Q: The target is an SCP2 domain-containing protein from Actinomycetes, possibly just one domain of it: MTTPVLSPEWMQTYGELWNNTEATRQGLKKLSMVIEYRLAEDESRAGQIQVVLGEVVRAGAPADGVKPEFVLTANTDTWQRLGLGELPAAKAMVTREVKFRGPMAVAMANLPSLEAAMKMMGQIDGTDWSV

The starting minibinder is: SMSEGDKAEVMRLTRKMLELLKDKSKADEAQAVKEEMARRFGAELPGLIDFMPAFLEDINKLDDESKGNARAHMEALVKSILS

The two are predicted to dock like this:
Amino acid sequence: MTTPVLSPEWMQTYGELWNNTEATRQGLKKLSMVIEYRLAEDESRAGQIQVVLGEVVRAGAPADGVKPEFVLTANTDTWQRLGLGELPAAKAMVTREVKFRGPMAVAMANLPSLEAAMKMMGQIDGTDWSV
Amino acid sequence: SMSEGDKAEVMRLTRKMLELLKDKSKADEAQAVKEEMARRFGAELPGLIDFMPAFLEDINKLDDESKGNARAHMEALVKSILS
Repeated sequence: MTTPVLSPEWMQTYGELWNNTEATRQGLKKLSMVIEYRLAEDESRAGQIQVVLGEVVRAGAPADGVKPEFVLTANTDTWQRLGLGELPAAKAMVTREVKFRGPMAVAMANLPSLEAAMKMMGQIDGTDWSV
Repeated sequence: SMSEGDKAEVMRLTRKMLELLKDKSKADEAQAVKEEMARRFGAELPGLIDFMPAFLEDINKLDDESKGNARAHMEALVKSILS
């Protein structure tokens, strides 16, 4: 059985993994924000998490009326490479393989934990990376 | 690709900018270093040059520990890109 990347079900699994991973749950304990992930091929295919003091308290489709603090847009090949650890997220932003909108200094201050969060995308079994 | 001399110069300017950022009264000097990097290396490193204005704008909103981490991680990122 496969689950489309960034689908609501996929995001729920991602949020559970985040809450059970020391690098994200504890490493980001000072962070509260909404993070949105988008597919460059079809930006209507987006997923969102709400983080409160390092804990994902909501994961799924983008919520109506909620403005994310971080927005990341990439094609499916790039999301897969990030998840497999083949491409560091900060490098991907600098090379424009990931379009990033958000407070950059916050991202840089939390970079090791946010890189760990990207690699979790590759730890979700049965991910369908097709678009 | 960039020569080893150009890579060393980018690292020198990055470290200079990050050192200046430790002192809020030197924000204009740090901005001037960023502008020098853009003039000299913008064609070779366009993503990095686009990246730095948002970083410079927001870094002073962080607490001291977070500022230190942000500077250290920025330096490591630039070094990694040039390697």

A: Every structure and outcome here is a computed prediction, not a measurement.

Q: Describe how the binder's D63N mutant is predicted to bind compared with the starting design.

A: More weakly. D63, in a binder loop, forms a salt bridge with the target's K30, while N63 has no lasting target contact. Asparagine is similar in size but neutral, so the lost charge is the likely cause. The start remains the running best.

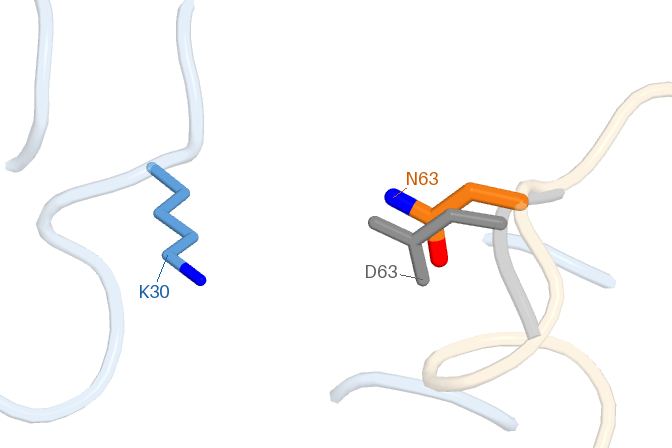
D63N beside the target's K30, with the old side chain gray, the new one orange and target residues blue. The close-ups each come from a single predicted structure, whose polar contacts are dashed; the discussion ignores those that don't recur across predictions.

Q: Tighter or looser predicted binding after S80D?

A: Neither, really. Serine and aspartate at this helix 4 position both only graze the target's K91. The added negative charge apparently finds no useful pairing, and S80 stays.

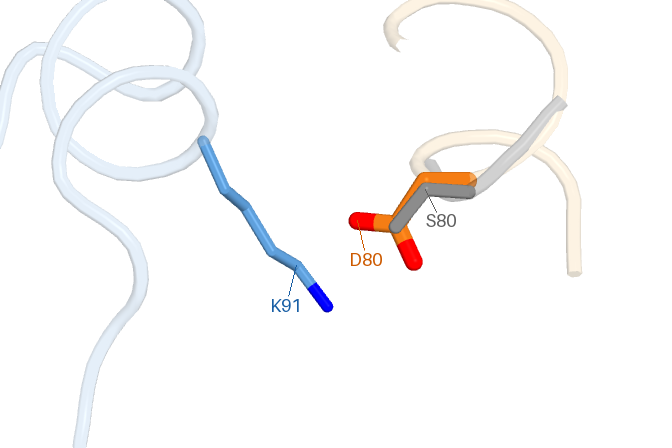
S80D beside the target's K91.

Q: Tell me if A54Q compromises predicted binding.

A: No, it is intact. In helix 3, alanine just brushes the target's M104, and the longer glutamine rests against it. The fuller contact brings no clear gain, so A54 stays.

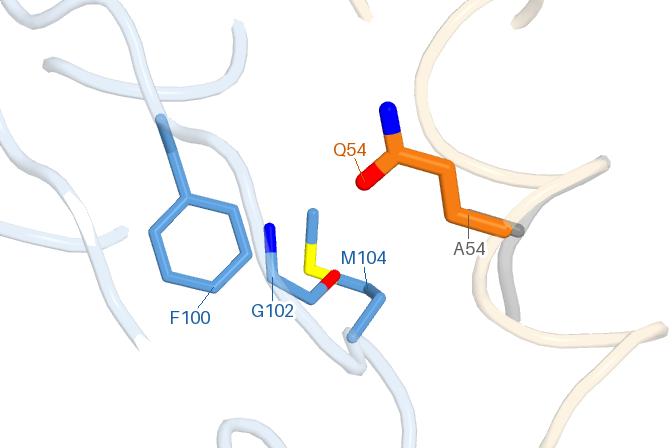
A54Q with the target's F100, G102 and M104.

Q: Is the D58H mutant expected to bind more tightly than the running best?

A: No, predicted binding is essentially unchanged. D58, in helix 3, skims the target's P103, M104 and A105, whereas histidine settles against P103 alone. That looks like an even trade, and it is not kept.

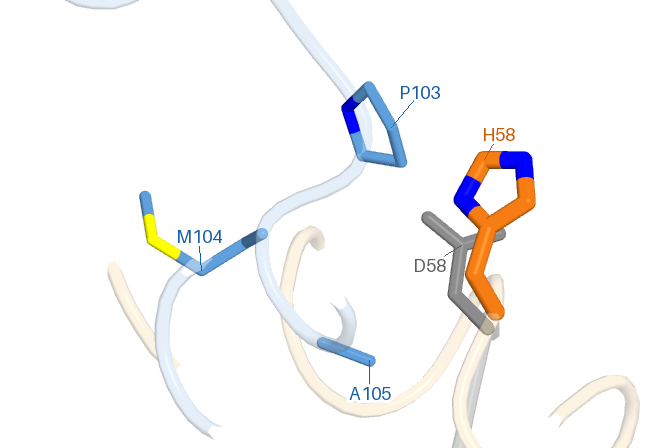
D58H with the target's P103, M104 and A105.

Q: True or false: F51K + D63W strengthens predicted binding.

A: False; it gets far weaker, and the mutant cannot be placed reliably on the target. F51, in helix 3, lies against the target's M93, V94, M104 and M108. Lysine would bring a charge to that greasy patch, while tryptophan cannot keep the salt bridge to the target's K30. Either could contribute, and both are dropped.

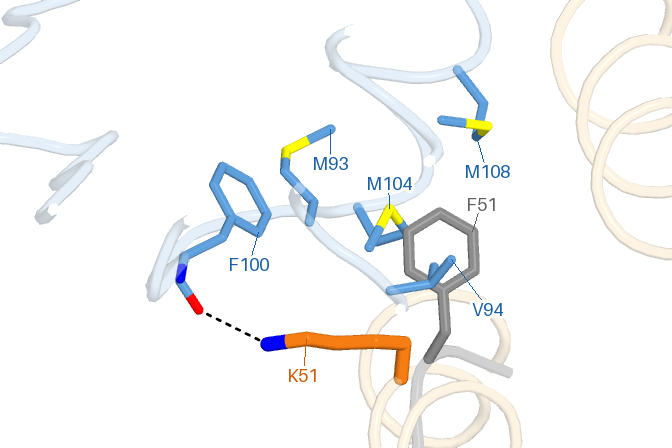
F51K with the target's M93, V94, F100, M104 and M108.

Q: Describe how F51H + A70V is predicted to bind compared with the running best.

A: Far more weakly. H51 meets the target's F100 and M104 but gives up M93, V94 and M108. In helix 4, V70 touches the target's M108 and A109, as alanine does. The binder's F55 trades M108 for M104, P46 reaches the target's R96, and G47 gains a backbone hydrogen bond with V94. A polar ring on a hydrophobic patch, or crowding at 70, may outweigh those gains. Neither mutation is kept.

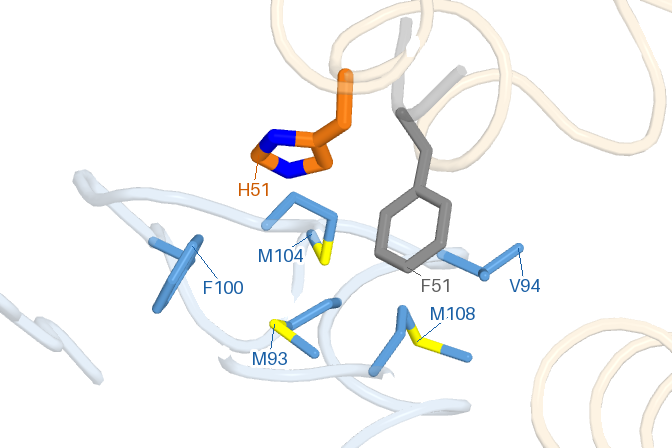
F51H with the target's M93, V94, F100, M104 and M108.

Q: Tighter or looser in the model after S66G?

A: About the same. S66, in helix 4, lightly touches the target's K30 and A109, and glycine retains only the touch on A109. The serine side chain seems to matter little, though it stays.

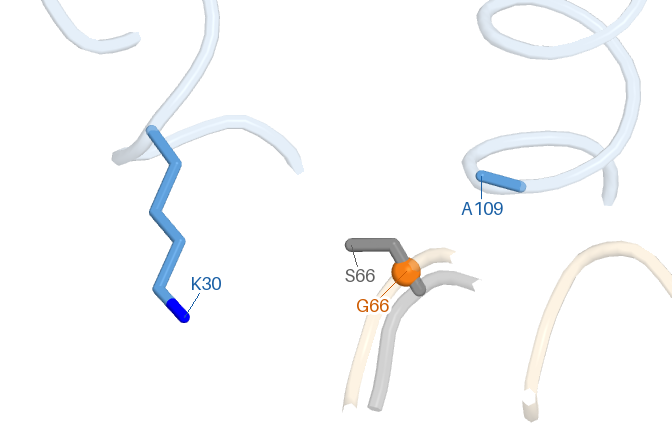
S66G with the target's K30 and A109.

Q: Tell me if L48V compromises modelled binding.

A: It makes no real difference. Both hydrophobic side chains only graze the target's V94 from helix 3, so shortening leucine probably gives up little. L48 remains.

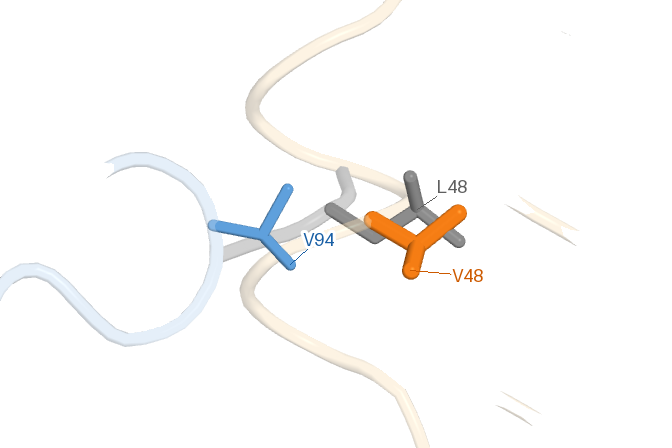
L48V beside the target's V94.

Q: Does the P46Y mutant bind more tightly than the running best in the predictions?

A: No, it is essentially unchanged. Proline's faint contact from helix 3 to the target's R96 disappears, and tyrosine finds no stable partner. The binder's F55 also loses the target's A105, apparently at little cost. The start is still the running best.

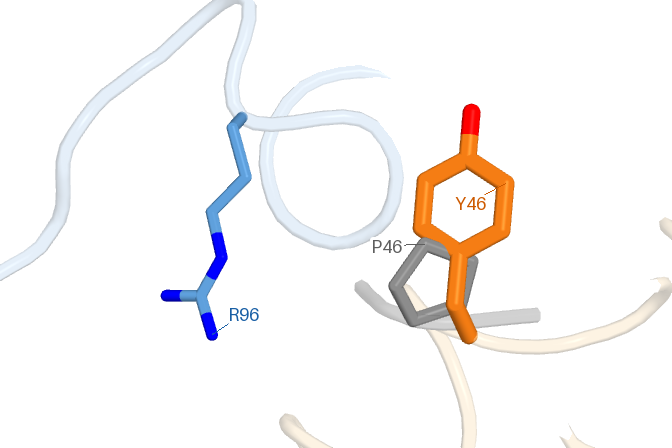
P46Y beside the target's R96.

Q: True or false: F51V + D58N strengthens predicted binding.

A: True, it improves. V51 keeps only the target's M104 among phenylalanine's partners, and N58 sits against P103. Elsewhere, the binder's P46, F55 and I59 gain the target's R96, M104 and A105, respectively. A smaller, still nonpolar residue at 51 and a neutral one at 58 may let helix 3 settle better, though neither mutation can be credited alone. This becomes the running best.

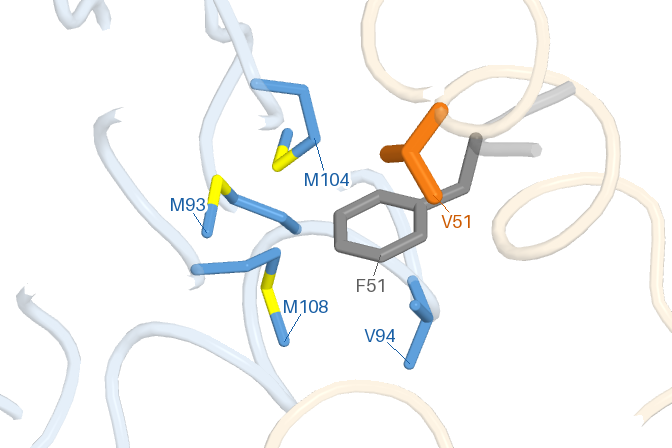
F51V with the target's M93, V94, M104 and M108.

Q: Describe how N69T + A70T is expected to bind compared with that running best.

A: Far more weakly, with no trustworthy bound arrangement. In helix 4, N69 lies against the target's A109, and A70 against M108 and A109. Threonine branches close to the backbone, so a pair could crowd this spot or strain the helix. Both are discarded.

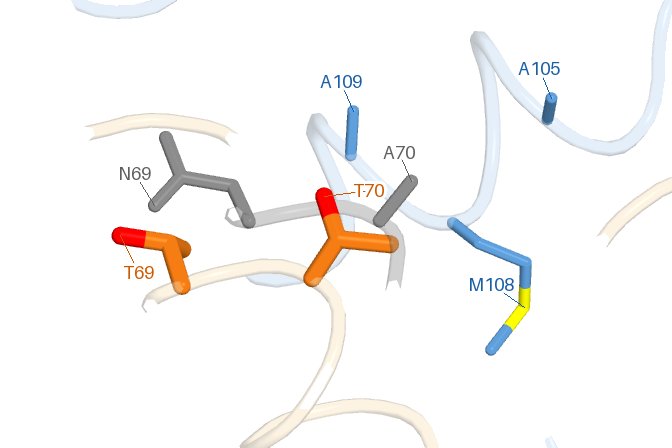
N69T + A70T with the target's A105, M108 and A109.

Q: Tighter or looser predicted binding after F55G + L77G?

A: Much looser, and the model finds no dependable placement. F55 covers the target's M104, A105 and M108 from helix 3, and L77 meets A90 and M108 from helix 4. Glycines remove both hydrophobic side chains and probably destabilize the helices too. Neither carries forward.

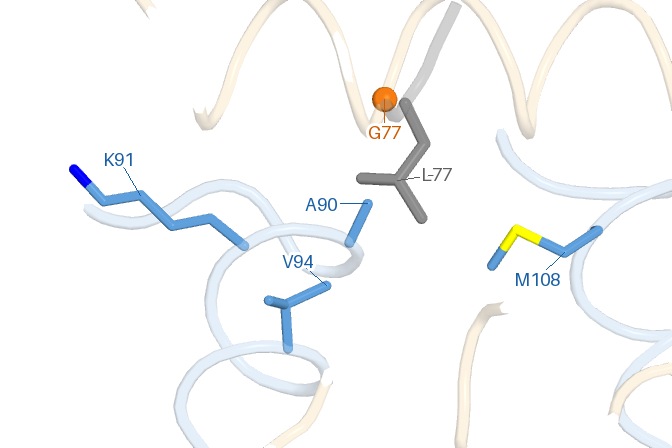
L77G with the target's A90, K91, V94 and M108.

Q: Tell me if I81Q compromises predicted binding.

A: Yes, it does. Glutamine still reaches the target's V94 from helix 4, while the binder's V51 gains V94 and P46 loses the target's R96. A polar amide is presumably a poorer partner for valine than isoleucine is, so I81 stays.

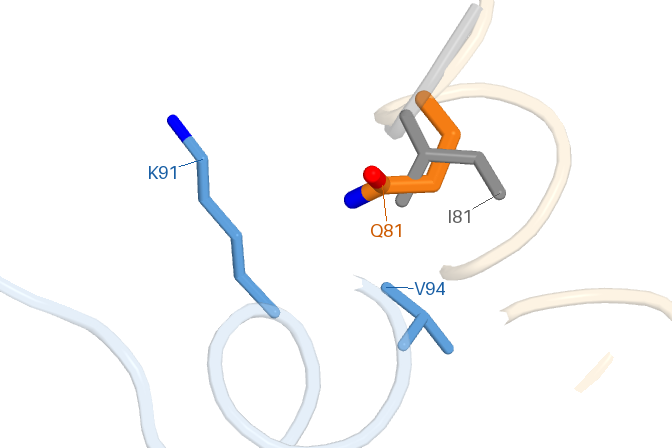
I81Q with the target's K91 and V94.

Q: Is A54L + L77Y predicted to bind more tightly than the running best?

A: No; far more weakly. L54 adds the target's F100 to alanine's contact with M104, Y77 keeps A90 and M108, and the binder's P46 loses the target's R96. Those contacts hardly explain so large a drop, though the extra bulk may fit poorly. Both mutations are dropped.

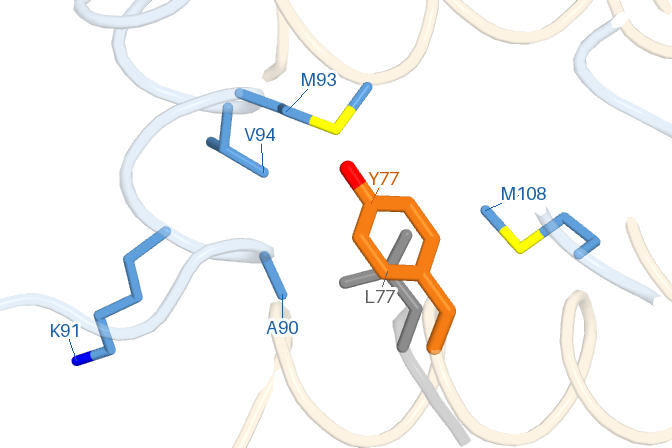
L77Y with the target's A90, K91, M93, V94 and M108.

Q: True or false: L62V + L77Q strengthens modelled binding.

A: False; it gets far weaker, and the binder's position becomes uncertain. Valine shortens the loop side chain that rests on the target's A105, and glutamine would put a polar group against A90 and M108. Every substitution at 77 so far accompanies a large loss, suggesting leucine suits the site, but each comes with a second mutation. The running best stands.

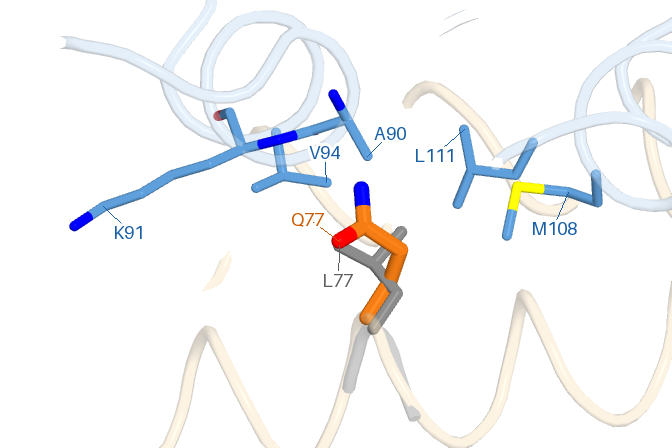
L77Q, laid onto the earlier design's pose, with the target's A90, K91, V94, M108 and L111.

Q: Describe how P53G is predicted to bind compared with the running best.

A: More tightly. Neither residue at this helix 3 position holds a contact with the target, so the effect seems indirect. The binder's V51 gains the target's M93 and V94, and N58 gains a hydrogen bond to the backbone of A105, while P46 loses R96 and F55 loses M104. Removing a rigid proline may let the helix adjust to the surface. P53G is kept.

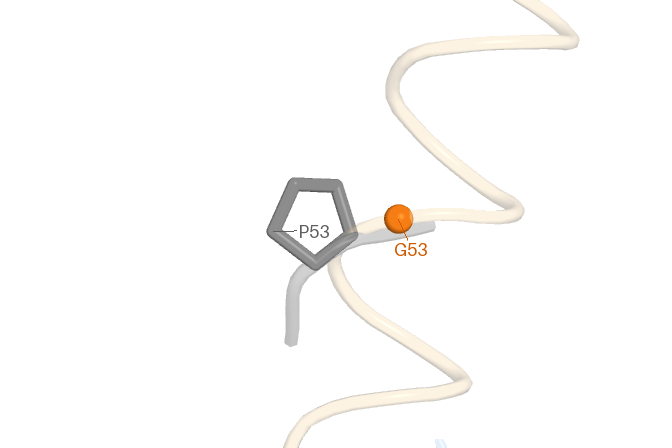
P53G, with no target residue close enough to be drawn.

Q: Which design is best overall?

A: The one carrying F51V + P53G + D58N, predicted to bind far better than the start: SMSEGDKAEVMRLTRKMLELLKDKSKADEAQAVKEEMARRFGAELPGLIDVMGAFLENINKLDDESKGNARAHMEALVKSILS

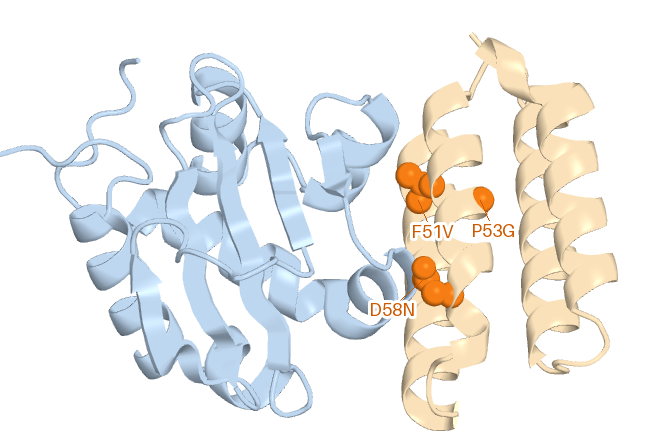
The final complex, with the target pale blue, the binder pale orange and the side chains that differ from the start as orange spheres.

Q: What does this target want from a binder?

A: The predictions favor nonpolar side chains of the right size over the target's A90, M93, V94, M104, A105, M108 and A109. From the binder, helix 3 supplies L48, V51, A54, F55 and I59, the loop supplies L62, and helix 4 supplies A70, M74, L77 and I81.

Polar groups complete the modelled interface. The binder's N58 hydrogen-bonds to the target's backbone at M104 and A105, and H73 to the backbone of M108 while also touching L111 and P112. Acidic D50 pairs with the target's R96, and D63 and E65 with K30.

Single mutations argue for keeping the charge at 63 and a hydrophobic residue at 81, and for glycine over proline at 53. Paired mutations suggest, less certainly, avoiding polar residues at 51, branching at 69 and 70, stripping the side chain from 55, or replacing L77. Positions 46, 48, 66 and 80 tolerate the substitutions tried, with no predicted gain.